Researcher: The target is the ATP-dependent Clp protease adaptor ClpS from Actinophytocola sp.

Target sequence: MNTTWRVVILDDHVNSYAVVVYLLQTLCGMTLEHAVRFANDVHHRGSADVAVFPAQEEAERLVVAFQRRGLHATARRG

Starting nanobody: EVQLVESGGGLVQPGGSLRLSCAASDYLSNLLQVGWYRQAPGKGREFVAAITSAGITYYADSVKGRFTISRDNSKNTVYLQMNSLRAEDTAVYYCAANGLGLSLKIYWGQGTQVTVSS

In silico complex, binder last:
Amino acid sequence: MNTTWRVVILDDHVNSYAVVVYLLQTLCGMTLEHAVRFANDVHHRGSADVAVFPAQEEAERLVVAFQRRGLHATARRG
Amino acid sequence: EVQLVESGGGLVQPGGSLRLSCAASDYLSNLLQVGWYRQAPGKGREFVAAITSAGITYYADSVKGRFTISRDNSKNTVYLQMNSLRAEDTAVYYCAANGLGLSLKIYWGQGTQVTVSS
């Protein structure tokens, strides 16, 4: 079975748009253009998947990295 | 689309060493991370090691201190140096690369067999 683990970013209405874009660039390596489009998706849709991993522990490491910087993130099997 | 090709597997005695290679068809800096996973007969696939685009490394506890992951950006290749091999390291080893945001996908290689046997 090819189980994947998704990291989901949730819109929280607390963090500024610039902070979200910065974290996507620094934690995920997104280009500015990609990070801007992703942040817009989170805002308009309430949440969006930022990355997928084959192992739960990989997804959890990224979730913790976002959470330590005040962004709402979770890992879902998926 | 990213293609990954593993090499370096084989038969080795306990205590021996092997170096696996994973050649990528795209620049390593365009990937979130590249990792190694293994699957032994009758078991699920398990994480072994990963290296991020920034060069940060992660290891499963079972291999920490024995395995070293590294990358060579000029060759678009990730390596797994496996030392002090044990029978329980016997598995098919897979390389995988992670997609980002708008194109969420995990790209898998075909696998390379590592067999540790006296």
């Amino acid at each position: 079975m090819n189980t994947t683990w998704r990291v989901v970013i949730l819109d929280d209405h607390v963090n500024s748009y610039a902070v979200v874009v910065y974290l996507l660039q620094t934690l995920c390596g997104m280009t500015l253009e990609h990070a801007v489009r992703f942040a817009n998706d989170v805002h308009h849709r309430g949440s969006a998947d930022v990355a997928v991993f084959p192992a739960q522990e990989e997804a959890e490491r990224l979730v913790v990295a976002f959470q330590r910087r005040g962004l709402h993130a979770t890992a879902r099997r998926g | 689309e990213v293609q990954l090709v593993e090499s370096g597997g084989g038969l080795v005695q306990p205590g021996g060493s092997l170096r696996l290679s994973c050649a990528a068809s795209d620049y390593l800096s365009n990937l979130l991370q590249v990792g190694w996973y293994r699957q032994a007969p009758g078991k699920g696939r398990e994480f072994v090691a990963a290296i991020t685009s920034a060069g940060i490394t992660y290891y499963a506890d079972s291999v920490k201190g024995r395995f070293t992951i590294s990358r060579d950006n000029s060759k678009n290749t990730v390596y797994l140096q496996m030392n002090s091999l044990r029978a329980e390291d016997t598995a098919v080893y897979y390389c995988a690369a992670n997609g980002l945001g708008l194109s969420l996908k995990i790209y898998w290689g075909q696998g390379t067999q590592v067999t540790v046997s006296s």

Modeller: All structures here, and the effects of every mutation, are computed predictions rather than measurements.

Researcher: Numbering sequentially along each chain, the first round makes L104N in the binder's CDR3. What happens?

Modeller: Predicted affinity decreases. The leucine lies against the target's strand residues D49, A51 and V52, while the asparagine variant has no reliable placement. A polar amide is probably a poor cover for this largely nonpolar patch.

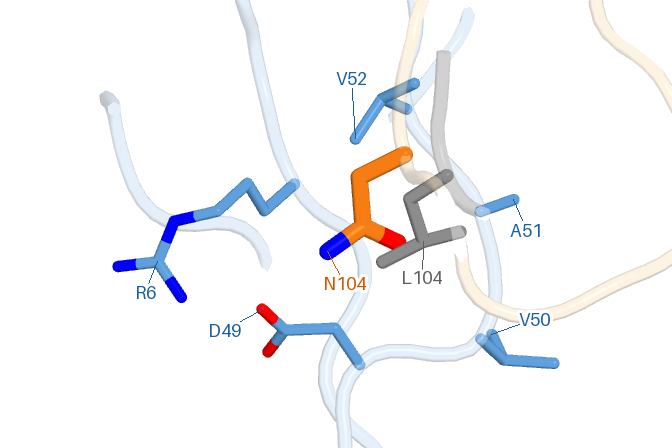
L104N laid onto the earlier pose near target D49, A51 and V52, with the old side chain gray, the new one orange and target residues blue. These views use one predicted model apiece and draw its polar contacts as dashes; the description keeps to bonds found in a majority of the models.

Researcher: What about I106F, further along CDR3?

Modeller: Computed binding goes down. Isoleucine sits against the target's V52, F53 and P54, and with phenylalanine the binding mode becomes uncertain. Both are hydrophobic, which suggests that size or shape matters here.

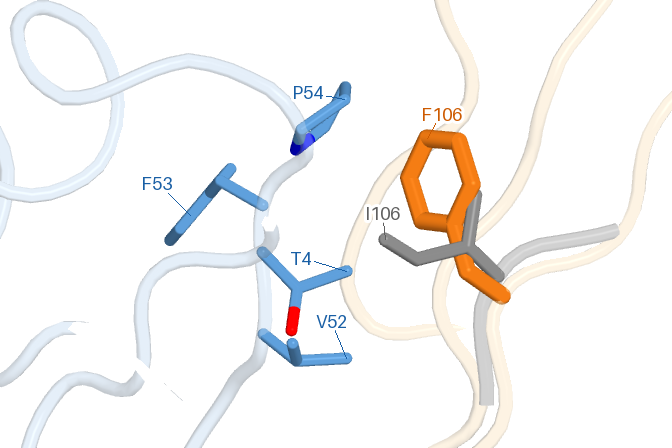
I106F beside target T4, V52, F53 and P54.

Researcher: And I106T at the same position?

Modeller: It too is predicted to weaken binding, and no dependable pose emerges. Threonine keeps isoleucine's branching but is shorter and carries a hydroxyl, so it may cover target V52, F53 and P54 less well.

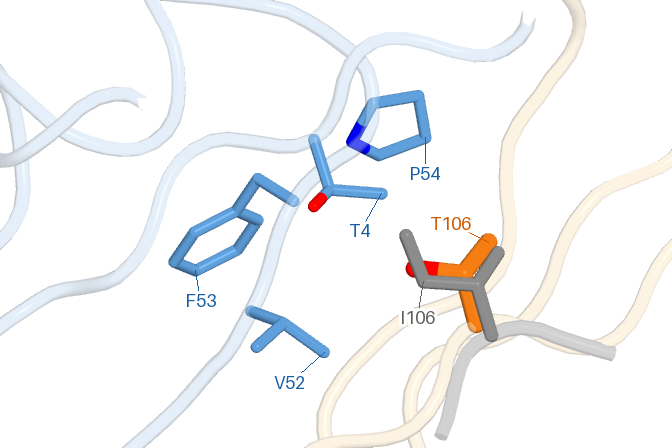
I106T overlaid on the earlier pose, with target T4, V52, F53 and P54.

Researcher: How does L104Y fare?

Modeller: Predicted affinity decreases, so the starting design remains the template. The variant cannot be placed with confidence. Tyrosine may be too bulky for the spot where leucine meets target D49, A51 and V52.

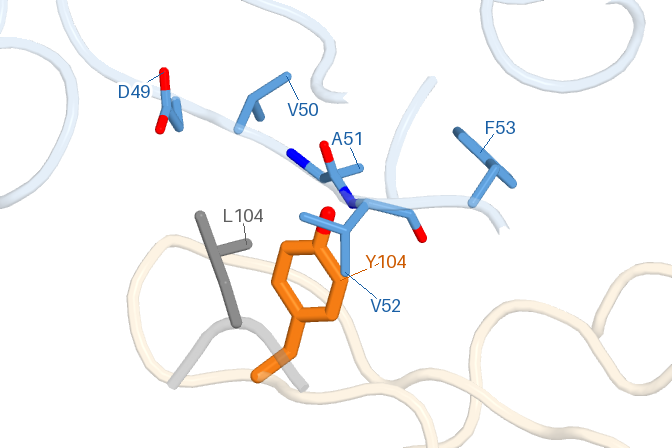
L104Y superimposed on the earlier pose, along target residues D49 to F53.

Researcher: What does A54V do in CDR2?

Modeller: Computed binding goes up, and this becomes the template. Alanine has no consistent contact, whereas valine grazes the target's T26 and G29. Elsewhere, binder S53 gains a hydrogen bond to the backbone of target C28, and binder L100 meets target M30. The benefit may come from settling the nearby loops more than from valine's own contact.

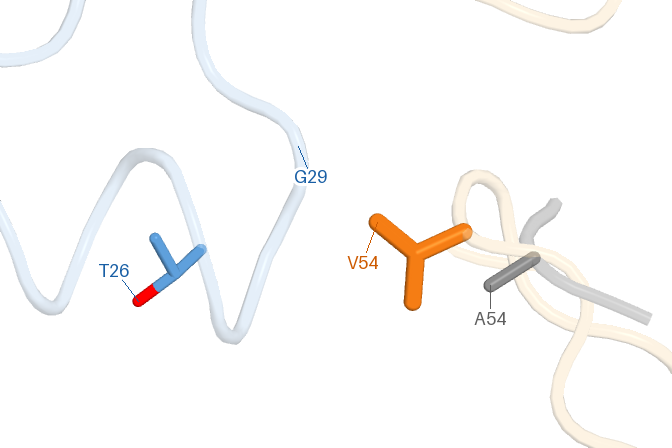
A54V near target T26 and G29.

Researcher: The next round pairs S53N in CDR2 with K105R in CDR3. What follows?

Modeller: Predicted affinity increases, and both mutations are carried forward. Asparagine keeps serine's hydrogen bond to the target's C28 backbone, and arginine, like lysine, only brushes target V52. The backbone of binder G101 trades a hydrogen bond with target V50 for one with H34, while binder L100 loses contact with target C28 and M30. These shifts do not clearly explain the gain, and neither mutation can be credited alone.

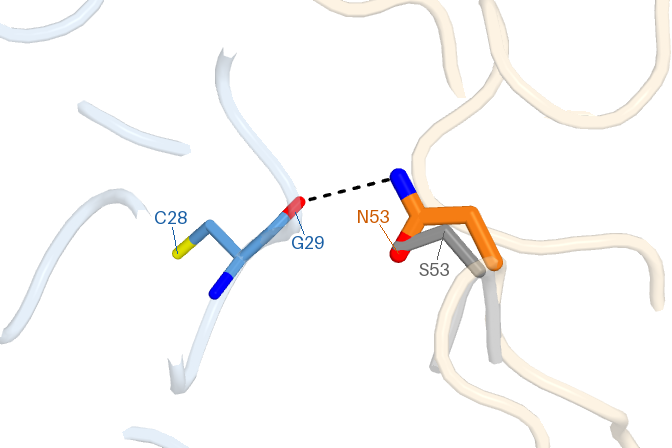
S53N next to target C28 and G29.

Researcher: What does I106T do on this template?

Modeller: Computed binding goes down sharply. Isoleucine here touches target T4 as well as V52, F53 and P54, and threonine again leaves the pose unresolved. The mutations gained since evidently do not make up for a smaller, more polar residue.

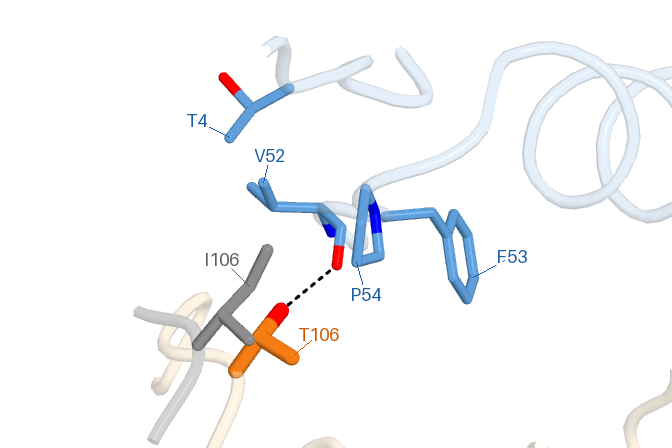
I106T among target T4, V52, F53 and P54.

Researcher: And L32K, in CDR1?

Modeller: It is predicted to weaken binding greatly. Leucine rests against the target's C28 and F53, while the lysine variant finds no convincing position. Burying a charge beside those nonpolar side chains would probably be costly.

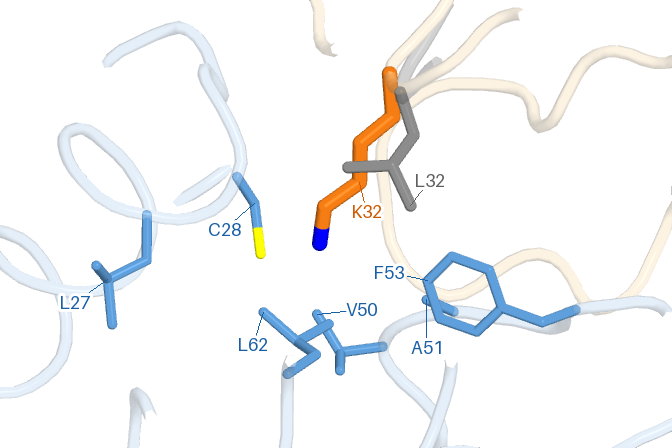
L32K laid onto the earlier pose, with target residues including L27, C28 and F53.

Researcher: Back in CDR3, what comes of L104F?

Modeller: Predicted affinity decreases. Phenylalanine contacts the same target residues as leucine does in this template, D49, V50, A51 and V52, so the contacts do not explain the drop. A flat, rigid ring may simply fit the strand less closely.

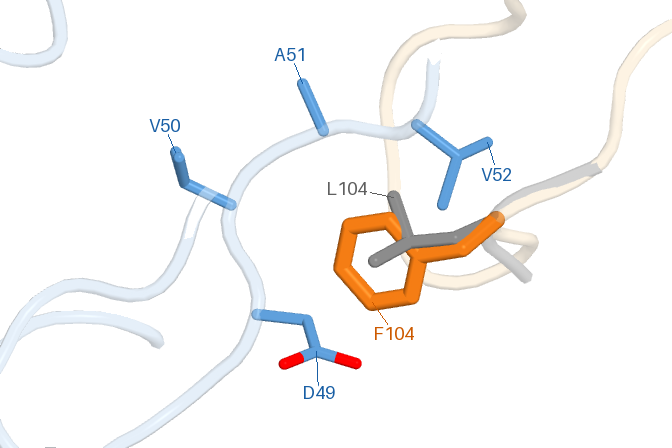
L104F against target D49, V50, A51 and V52.

Researcher: How about N53T in CDR2?

Modeller: Computed binding is essentially unchanged, and the template keeps asparagine. The hydrogen bond to the target's C28 backbone gives way to light contact with C28 and G29, which suggests that this bond is dispensable, at least with a small replacement.

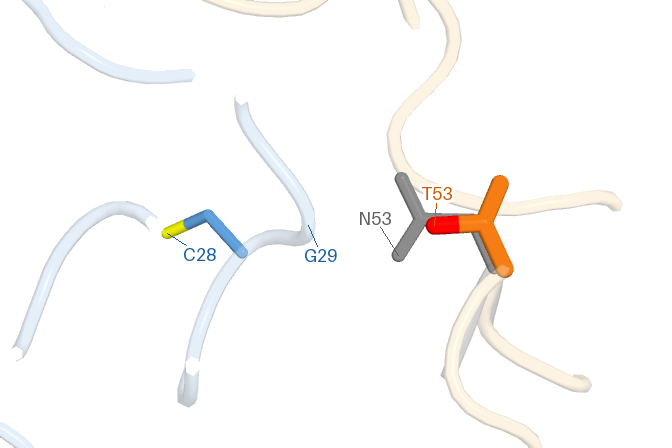
N53T beside target C28 and G29.

Researcher: What is the effect of I106D?

Modeller: Predicted affinity decreases steeply. Isoleucine's contacts with target T4, V52, F53 and P54 give way to an uncertain pose. Aspartate is short and charged, and this mostly nonpolar surface probably offers little in return for stripping away its water.

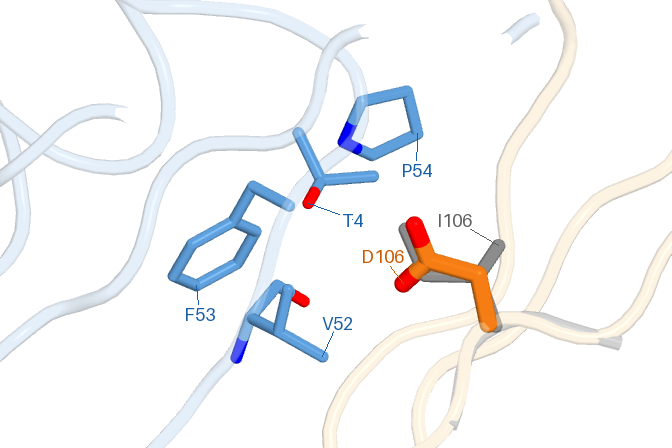
I106D overlaid on the earlier pose, near target T4, V52, F53 and P54.

Researcher: And Q33L in CDR1?

Modeller: Computed binding goes down by a wide margin. Glutamine both lies against target F53 and hydrogen-bonds to E58 on a target helix. The leucine variant has no trustworthy pose. Leucine could in principle cover the ring but cannot bond to the carboxylate, so the polar interaction is likely to matter.

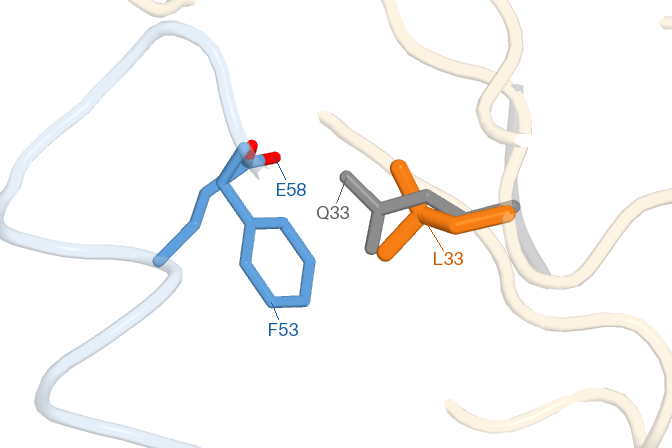
Q33L with target F53 and E58.

Researcher: What happens with G99T in CDR3?

Modeller: It is predicted to strengthen binding and joins the template. Glycine has no stable contact, and threonine only skims target A51. However, binder N30 now touches and hydrogen-bonds to target H34, and binder L100 regains target C28. Binder G101 loses its bond to that histidine, and binder I106 its contact with target F53. Threonine restricts the backbone more than glycine, so it may favor a better arrangement of the loops.

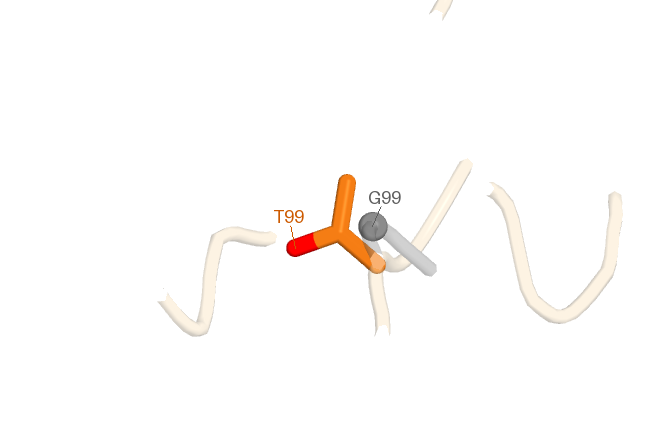
G99T, with no target residue close enough to be drawn.

Researcher: What does N53Y give?

Modeller: Predicted affinity decreases. Tyrosine leans on target G29 instead of bonding to the C28 backbone. Since threonine gives up that bond at no clear cost on the previous template, the ring's bulk is the likelier cause.

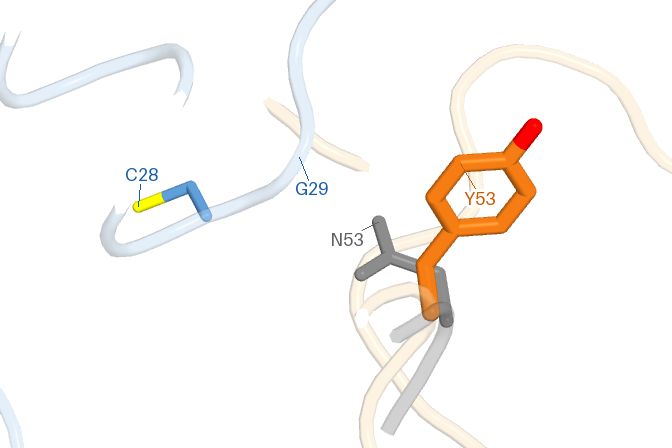
N53Y near target C28 and G29.

Researcher: How does L104F behave with G99T in place?

Modeller: Computed binding goes down sharply. Phenylalanine still covers target D49 through V52, as leucine does, and binder I106 regains target F53. But binder N30 loses its hold on target H34, and binder G101 loses the backbone hydrogen bond it makes with target V50 in this template. The ring may keep its own contacts while displacing other parts of the binder.

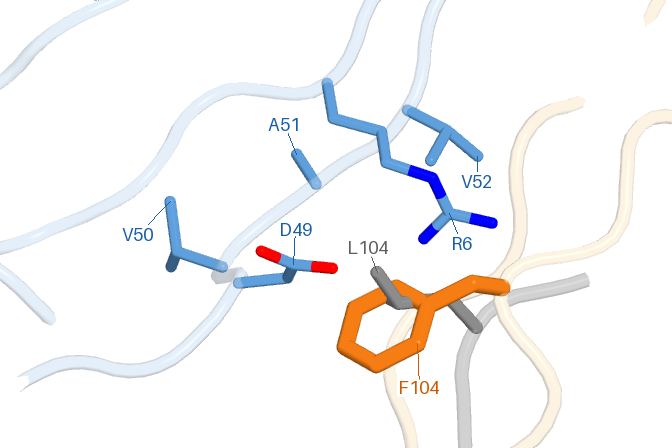
L104F beside target R6 and D49 to V52.

Researcher: And G101I, also in CDR3?

Modeller: It is predicted to weaken binding severely. Glycine's backbone bond with target V50 is replaced by a glancing contact with target H34. Binder N30 lets go of that histidine and binder L102 of target R37, although binder I106 picks up target T4 and F53. The loop probably needs glycine's small size or flexibility to approach the strand.

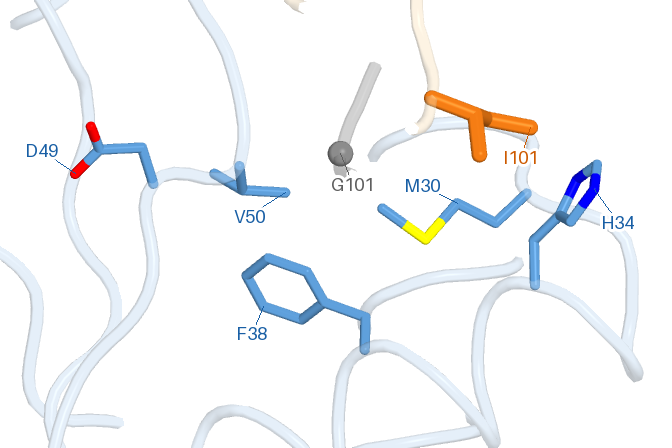
G101I amid target M30, H34, F38, D49 and V50.

Researcher: Which design comes out best overall?

Modeller: The one carrying S53N, A54V, G99T and K105R. Its predicted affinity is far above the starting design's, and its interface is modelled with confidence.

Final sequence: EVQLVESGGGLVQPGGSLRLSCAASDYLSNLLQVGWYRQAPGKGREFVAAITNVGITYYADSVKGRFTISRDNSKNTVYLQMNSLRAEDTAVYYCAANTLGLSLRIYWGQGTQVTVSS

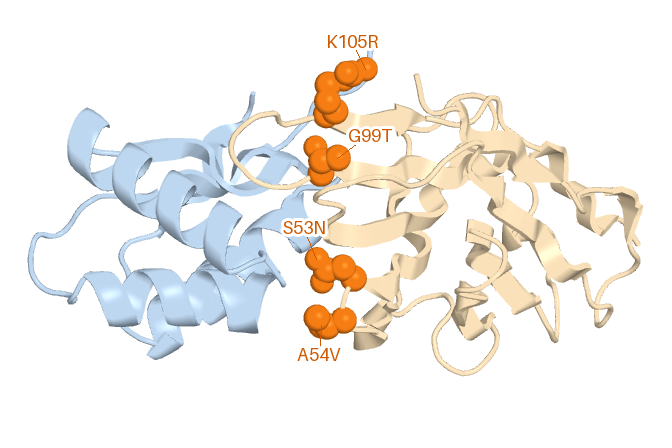
The whole final complex, with the target pale blue, the binder pale orange and the side chains that differ from the start as orange spheres.

Researcher: So what does this target want from a binder?

Modeller: The predictions favor medium-sized aliphatic side chains along the target's D49 to P54 stretch, with leucine at binder positions 32 and 104 and isoleucine at 106. They also favor binder Q33, which bonds to target E58, and binder G101, whose backbone pairs with target V50.

Other modelled contacts come from positions never mutated, so their preferences are unknown. Binder N30 and L102 engage the target's H34 helix, and binder N98 bonds to the backbone of target V52. The binder's framework residues Y37, F47, Y58 and W108 together cover target P54, E57, E58 and R61, while binder R45 reaches the target's N-terminus.

The predicted gains come at positions with little direct contact: valine at binder position 54, threonine at 99, and N53 with R105 as a pair. At 53, a small polar residue appears to suit. The predictions argue against charge at 32 or 106, small polar or aromatic residues at 104 or 106, leucine at 33, and bulk at 53 or 101.